Substitutions in a nanobody designed against an MmcQ/YjbR family protein

The target is a Bartonella MmcQ/YjbR family DNA-binding protein: MSLYDVKDFDEFVTSLKSVTLHDQWHARVAKIGGKFFAALGVKGGLWVDCLVFKVAPSSYLMMLEQDGIKRAPYTSSTWPAVHKNSELTDDELKIYIARPYDIVVKSLTRKKRQECGVE

Starting nanobody, numbered sequentially along the chain: EVQLVESGGGLVQPGGSLRLSCAASGVTFSNYVMGWFRQAPGKGREFVATHESKKNSGRTNYADSVKGRFTISRDNAGNSVYLQMNSLRAEDTAVYYCLFQYNDFDKGILYPEYWGQGTQVTVSS

Backbone model:
């Protein structure tokens, strides 16, 4: 199992409540309430072989010190691109990806949370 | 509505050079990405190069297959990008499409991709 495999990525992110999957930006994109929180780069894109997800600013600075982790192209800050050759394990990546999911859910309006079923 | 006008394609011998241009009009946000993708016959579109707007530090990114041969640049005053293609090879033959996309990733917002009509680049002896 590898989160860099589209099948395994899809399975993990859809285990989070009410996540939708989209093919946008030359990536497989996970959204909640119409906002994306994580993506898997696809062949032919600039994020190929990378997972991209939002992190806290303090986590971002620490992560960028690690081999295989760089700022994701297109982003200004707080979105690392974690290459498949990094030292992060699938279990660690799942924890990292679940955090922006929670943050985005909390940022949705009450109406939107009800529509998505994530009260 | 963003509109893109591409130019500069043509027929060139291997080892030659071409310069592609793309001008964007109707731009309402300063935070965006412009760049180039290409599509060879029977293949999907593939990334070539991008240039982030000056608000995003003006960073550039290149596909490995073109690194060192292609240079993306932008107009200092305008919403235009240029692709200088040197040392062209037969495998660079493709339709080159200009891409424009507003960038608001920090808010989790993915704006629509805007694509040009494409300009043919043919590298043949």
């Amino acid at each position: 199992m590898s989160l860099y495999d589209v099948k395994d990525f899809d399975e993990f992110v859809t285990s989070l409540k009410s996540v939708t999957l989209h093919d946008q930006w030359h990536a497989r994109v996970a959204k909640i309430g119409g906002k994306f929180f994580a993506a898997l780069g696809v062949k032919g894109g600039l994020w190929v072989d990378c997972l991209v997800f939002k992190v806290a600013p303090s986590s971002y600075l620490m992560m960028l010190e690690q081999d295989g982790i760089k700022r994701a192209p297109y982003t200004s800050s707080t979105w690392p691109a974690v290459h498949k050759n990094s030292e992060l394990t699938d279990d660690e990546l799942k924890i990292y990806i679940a955090r922006p999911y929670d943050i985005v859910v909390k940022s949705l309006t009450r109406k939107k949370r009800q529509e998505c079923g994530v009260e | 509505e963003v509109q893109l006008v591409e130019s500069g394609g043509g027929l060139v011998q291997p080892g030659g050079s071409l310069r592609l241009s793309c001008a964007a009009s109707g731009v309402t946000f300063s935070n965006y990405v412009m760049g180039w993708f290409r599509q060879a016959p029977g293949k999907g579109r593939e990334f070539v190069a991008t240039h982030e707007s000056k608000k995003n530090s003006g960073r550039t990114n290149y596909a490995d297959s073109v690194k060192g041969r292609f240079t993306i640049s932008r107009d200092n005053a305008g919403n235009s990008v240029y692709l200088q293609m040197n040392s062209l090879r037969a495998e660079d033959t493709a339709v080159y499409y200009c891409l424009f996309q507003y960038n608001d990733f920090d808010k989790g917002i993915l704006y629509p991709e805007y694509w040009g009509q494409g300009t043919q680049v043919t590298v043949s002896s």

Every structure here, and every gain, loss or lack of change, is a computational estimate rather than a measurement.

Trial 1. Changing the nanobody's E to I at position 52 (CDR2) and D to R at position 106 (CDR3) is predicted to destabilize the complex greatly, leaving no reliable pose. E52 forms a salt bridge with target R71 and a hydrogen bond to the Y74 backbone, neither of which isoleucine can reproduce. D106 hydrogen-bonds to target S76, and arginine brings a positive charge near target K54. Either could be responsible. The starting design remains the template, the best design so far, on which each trial builds.

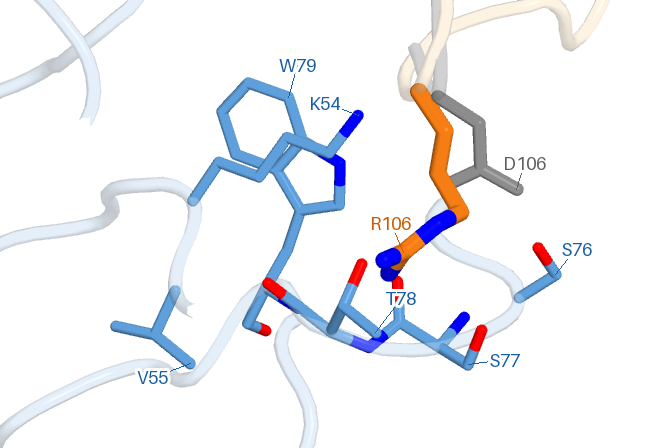
D to R at position 106, overlaid on the template's pose near target K54 and S76, with the old side chain gray, the new one orange and target residues blue. Throughout, dashed lines are the polar contacts of just the one model drawn; the discussion ignores those that don't recur across predictions.

Trial 2. Q to L at position 101 with N to Y at position 103, both in CDR3, is predicted to leave stability about unchanged. The old side chains hydrogen-bond to target W25 and the Y74 backbone, respectively, while both new ones pack against these two aromatics. Binder F105 loses contact with Y74, and D106 loses its backbone bond to target K54. Added packing seems to offset the losses, and the template stays.

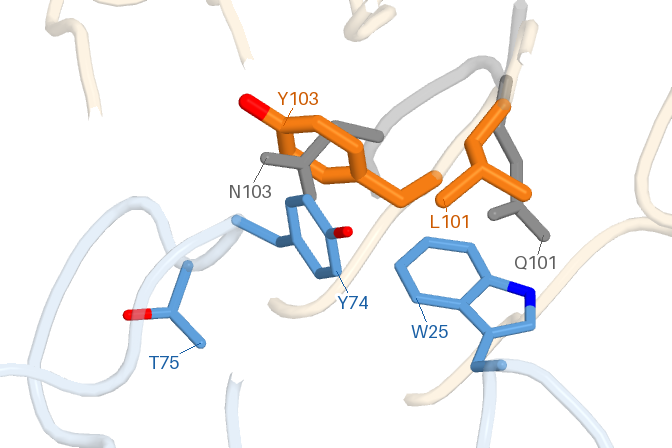
Q to L at position 101 and N to Y at position 103, with target W25 and Y74.

Trial 3. Two CDR3 substitutions, F to I at position 105 and Y to H at position 111, are predicted to stabilize the complex. I105 touches the same target residues as phenylalanine (W25, F36, W47, Y74 and T75), while either side chain at 111 only grazes W25. Binder N61 now packs against target L46, and D106 settles against T75 and S76 but loses its backbone bond to K54. The smaller isoleucine may let the loop seat better, though its effect is not isolated. Both enter the template.

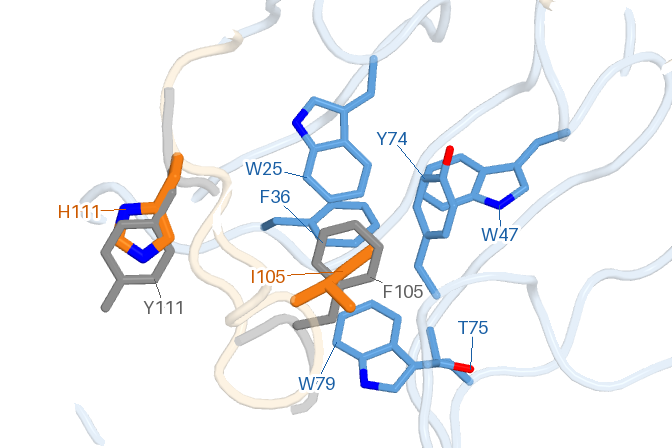
F to I at position 105 and Y to H at position 111, with target W25, F36, W47 and Y74.

Trial 4. With N to H at position 103 and G to N at position 108, the prediction is a strongly destabilized complex. N103 bonds to the backbone of target Y74, and G108 makes a backbone-to-backbone hydrogen bond with target F36. Since tyrosine was tolerated at 103, suspicion falls on 108, where a side chain may obstruct that close approach. Neither is kept.

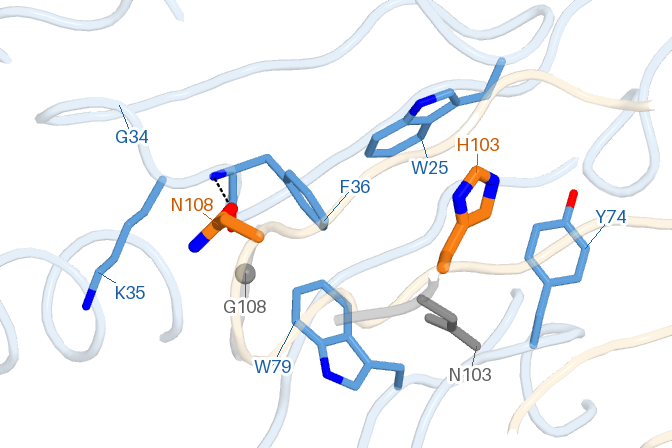
N to H at position 103 and G to N at position 108, with target K35, F36 and Y74.

Trial 5. R to Q at position 59 (CDR2), together with L to G at position 110 (CDR3), is predicted to destabilize the complex severely. Glutamine removes a like charge beside target R71, but R59 also packs against that residue and bonds to the T75 backbone. Glycine removes the leucine side chain that covers target Q24, W25, V29 and F36, plausibly the greater cost. The template is unchanged.

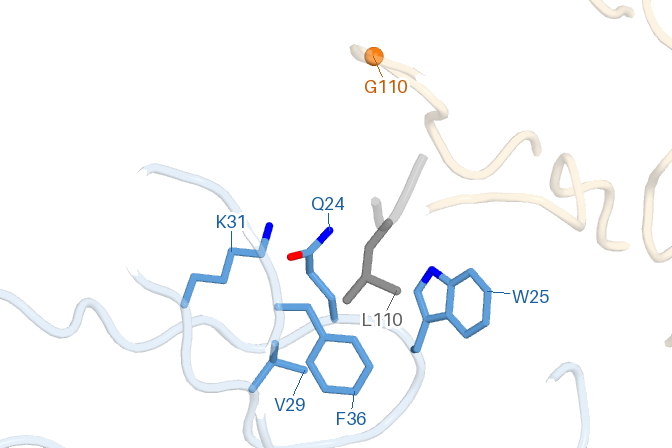
L to G at position 110, overlaid on the template's pose near target Q24, W25, V29 and F36.

Trial 6. Substituting E to Q at position 52 and K to D at position 107 (CDR3) gives a large predicted destabilization. E52 packs against target Y74 and bonds to its backbone, while K107 only brushes target K35. Glutamine preserves the shape at 52, so the pair's shift in charge may matter, but the contacts do not settle the cause. Both are dropped.

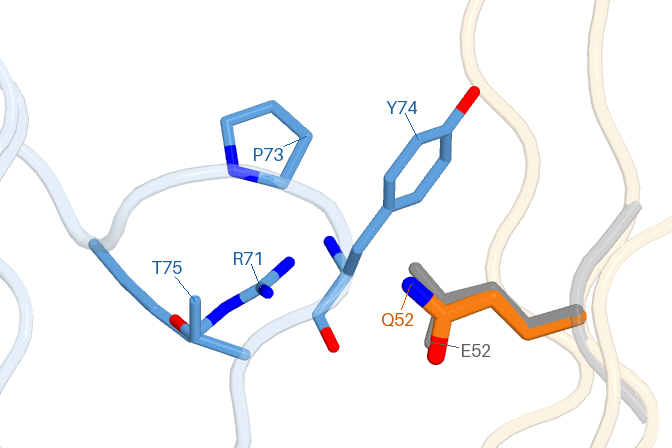
E to Q at position 52, overlaid on the template's pose near target R71 and Y74.

Trial 7. F to S at position 29, in CDR1, is predicted to stabilize the complex. Neither side chain has a lasting contact with the target. Elsewhere, binder N56 gains a hydrogen bond to the target Y74 backbone, while N61 leaves target L46 and E113 loses its bond to the W25 backbone. The effect is presumably indirect, perhaps through loop shape. S29 joins the template.

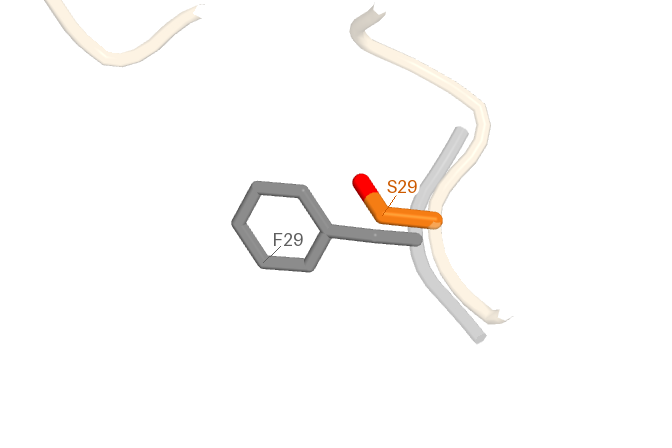
F to S at position 29, with no target residue near enough to be drawn.

Trial 8. Pairing L to V at position 99 with Q to H at position 101, both in CDR3, yields a predicted stabilization. Residue 99 gives up a marginal contact with target Y74. Q101 packs against target W25 alone, whereas H101 reaches both W25 and Y74. Binder T50 gains a hydrogen bond to Y74 and the L110 backbone gains one to target Q24, while the salt bridge from E52 to target R71 disappears. The histidine ring may suit its aromatic neighbors, but valine could also contribute. Both are carried forward.

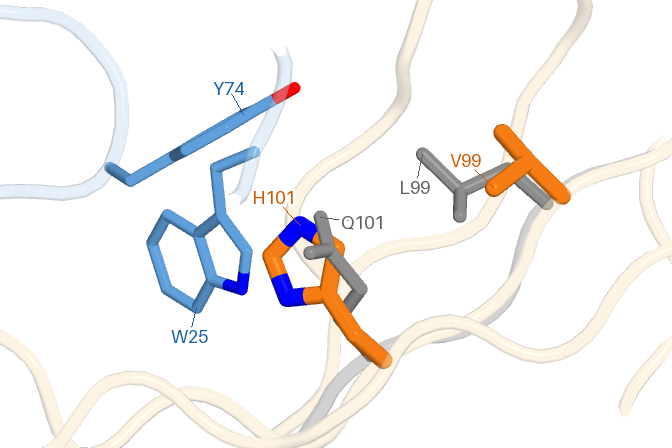
L to V at position 99 and Q to H at position 101, with target W25 and Y74.

Trial 9. I to E at position 105 plus D to L at position 106 is predicted to destabilize the complex sharply. Glutamate puts a charge where I105 meets the target's aromatic cluster, and leucine cannot make the side-chain hydrogen bonds that D106 offers target S76. Each position probably receives the opposite of the chemistry it needs. Neither is retained.

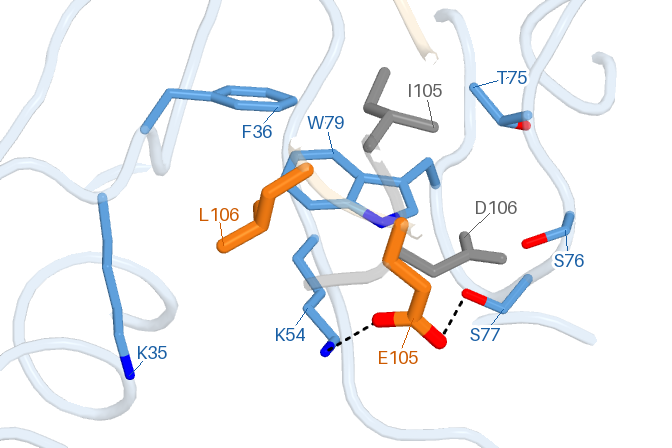
I to E at position 105 and D to L at position 106, with target F36, T75 and S76.

Trial 10. When E to A at position 52 accompanies E to Y at position 113 (CDR3), the complex is predicted to be far less stable. Alanine cannot match the packing and hydrogen bonding of E52 at target Y74, and tyrosine may fit poorly where E113 lies against target W25. The two effects cannot be separated, and the template stands.

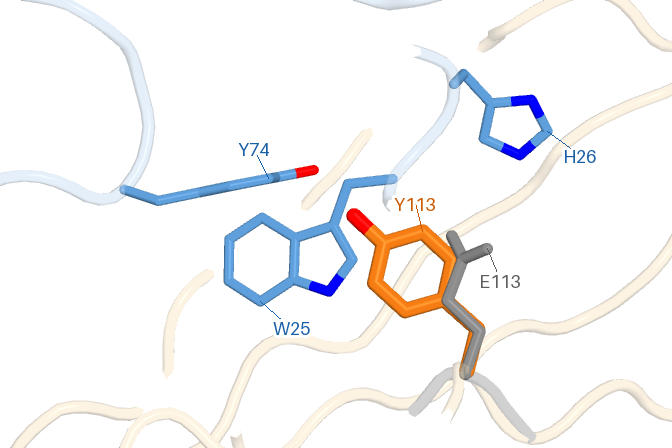
E to Y at position 113, overlaid on the template's pose near target W25 and H26.

Trial 11. E to D at position 113, made alone, is predicted to destabilize the complex greatly. Aspartate keeps the charge but is one methylene shorter, which suggests that packing against target W25 depends on glutamate's length and shape. That one contact hardly explains so large an effect. E113 stays.

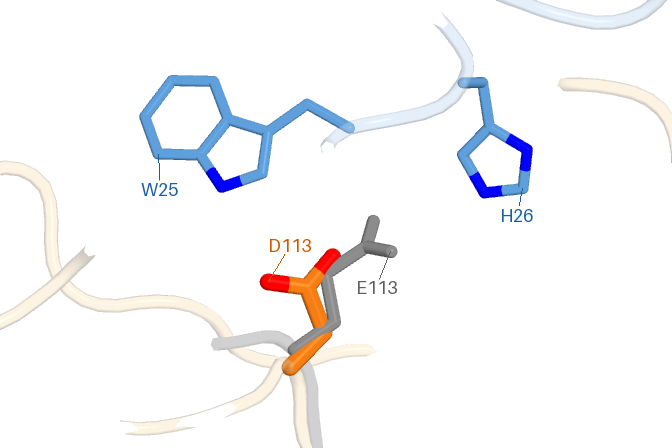
E to D at position 113, overlaid on the template's pose near target W25 and H26.

Trial 12. For H to S at position 101, the predicted result is a strong destabilization. H101 spans target W25 and Y74, and serine is probably too short to do so. Glutamine and leucine both supported a complex here, pointing to a need for enough bulk rather than for a ring. H101 is retained.

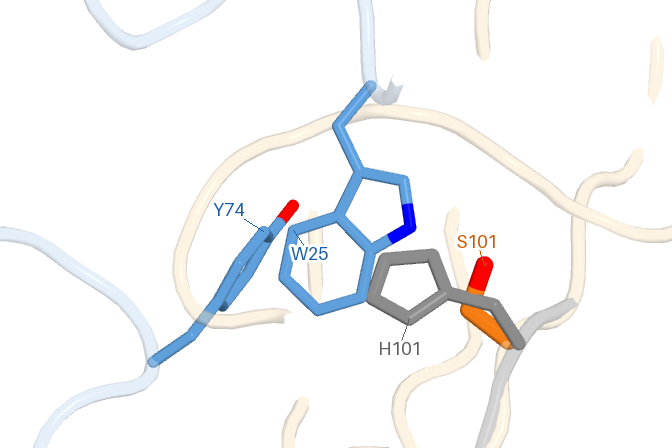
H to S at position 101, overlaid on the template's pose near target W25 and Y74.

Trial 13. H to A at position 101 combined with G to W at position 108 is predicted to destabilize the complex heavily. Alanine, like serine, likely leaves a gap beside target W25 and Y74. Tryptophan may also crowd the backbone pairing with target F36, although the change at 101 could suffice. The pair is discarded.

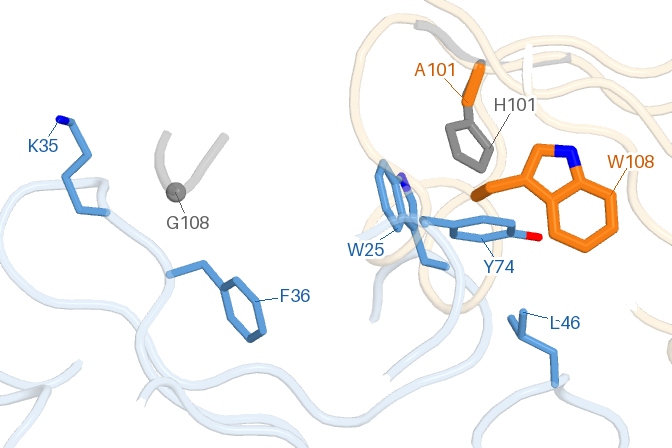
H to A at position 101 and G to W at position 108, overlaid on the template's pose near target W25, F36 and Y74.

Trial 14. L to W at position 110 brings a large predicted destabilization. L110 fits among target Q24, W25, V29 and F36, with its backbone bonded to Q24. Tryptophan is hydrophobic too, so its size and rigid shape are the likely problem. Leucine stays.

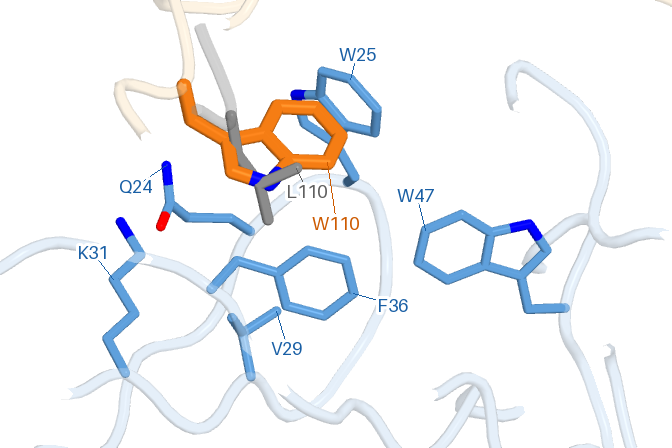
L to W at position 110, overlaid on the template's pose near target Q24, W25, V29 and F36.

Trial 15. Together, V to L at position 33 (CDR1) and K to V at position 107 are predicted to destabilize the complex severely. V33 packs against target Y74, which leucine may crowd. K107 scarcely reaches target K35, so any role it has is not evident from its contacts. Neither substitution is adopted.

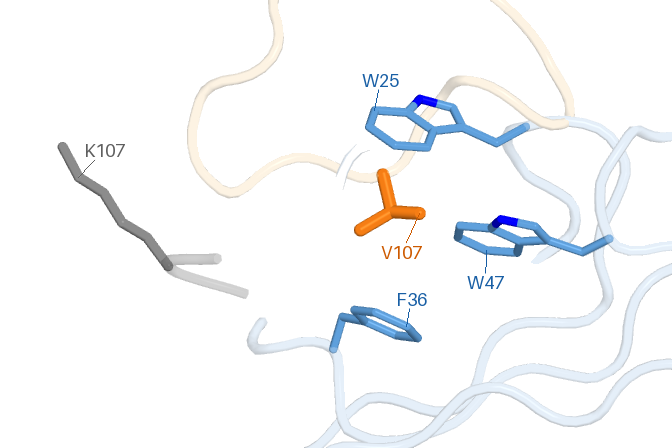
K to V at position 107, overlaid on the template's pose near target W25, F36 and W47.

Trial 16. D to Y at position 106 is predicted to destabilize the complex by a wide margin. D106 nestles against target T75 and S76, bonding to both the backbone and side chain of S76. This site appears to favor a short hydrogen-bond acceptor, consistent with the arginine and leucine variants. The template keeps D106.

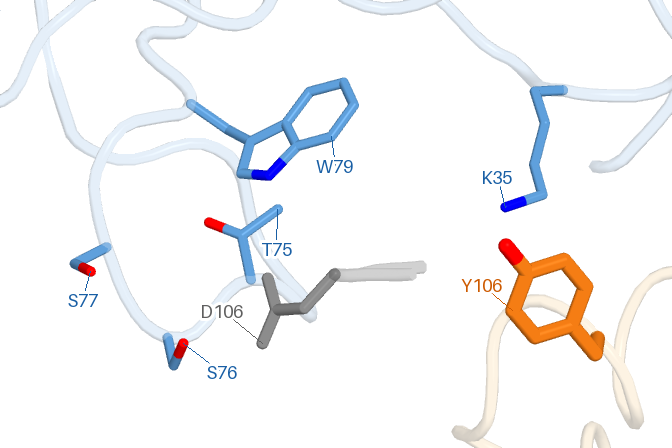
D to Y at position 106, overlaid on the template's pose near target T75, S76 and W79.

Trial 17. With H to Y at position 101 and L to Y at position 110, the complex is predicted to be strongly destabilized. Both original residues pack against target W25, and two larger rings may overfill the space around it. The tryptophan result makes 110 a likely cause, leaving the effect of tyrosine at 101 uncertain. Both are set aside.

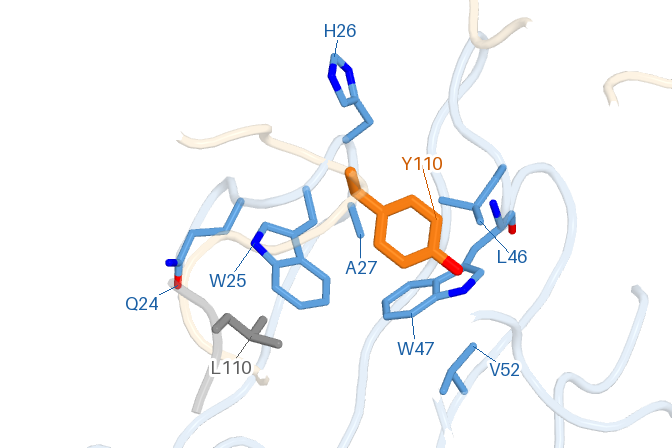
L to Y at position 110, overlaid on the template's pose near target Q24, W25 and H26.

Trial 18. G to L at position 108 alongside L to S at position 110 is predicted to destabilize the complex greatly. Leucine adds bulk where G108 pairs with the target F36 backbone, while serine removes most of the surface that L110 presents to target W25, V29 and F36. Either could account for the outcome, and the template is unchanged.

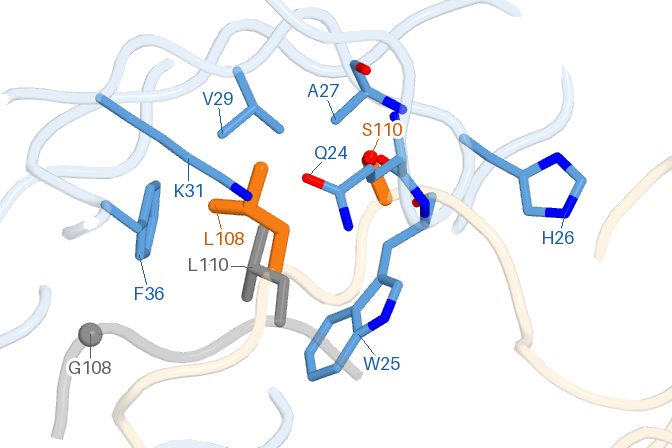
G to L at position 108 and L to S at position 110, overlaid on the template's pose near target W25, V29 and F36.

The best design is the template from trial 8, carrying S29, V99, H101, I105 and H111. Its modelled interface is confident, and its complex is predicted to be far more stable than the starting one.

Final sequence: EVQLVESGGGLVQPGGSLRLSCAASGVTSSNYVMGWFRQAPGKGREFVATHESKKNSGRTNYADSVKGRFTISRDNAGNSVYLQMNSLRAEDTAVYYCVFHYNDIDKGILHPEYWGQGTQVTVSS

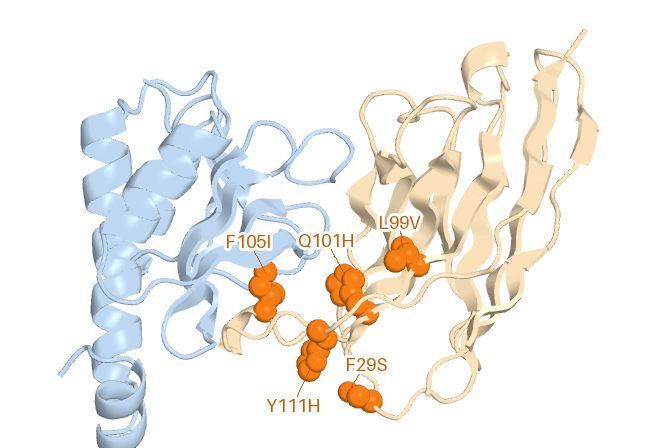
The whole final complex, with the target pale blue, the nanobody pale orange and side chains that differ from the start as orange spheres.

The predictions favor a binder that fits closely around target W25, F36 and Y74, chiefly through CDR3. That means a medium-sized side chain such as histidine at binder position 101, a hydrophobic one such as isoleucine at 105, and leucine at 110. They also favor aspartate at 106 for hydrogen bonding to target S76, and glutamate at 113 against W25. Glycine at 108 and glutamate at 52 seem worth keeping for their bonds to the target F36 and Y74 backbones, although neither was changed alone. Binder V33, T50 and N103 also engage Y74, while framework F37 and W115 pack against target H26, and F47 contacts target G44 to L46.

The clearest substitutions to avoid, each predicted to destabilize the complex on its own, are serine at 101, tyrosine at 106, tryptophan at 110 and aspartate at 113. Paired trials also caution against a charge at 105, any side chain at 108 and a small residue at 110. Overall, the predictions favor closely matched side-chain size at the interface, with room for gains away from it, as at binder position 29.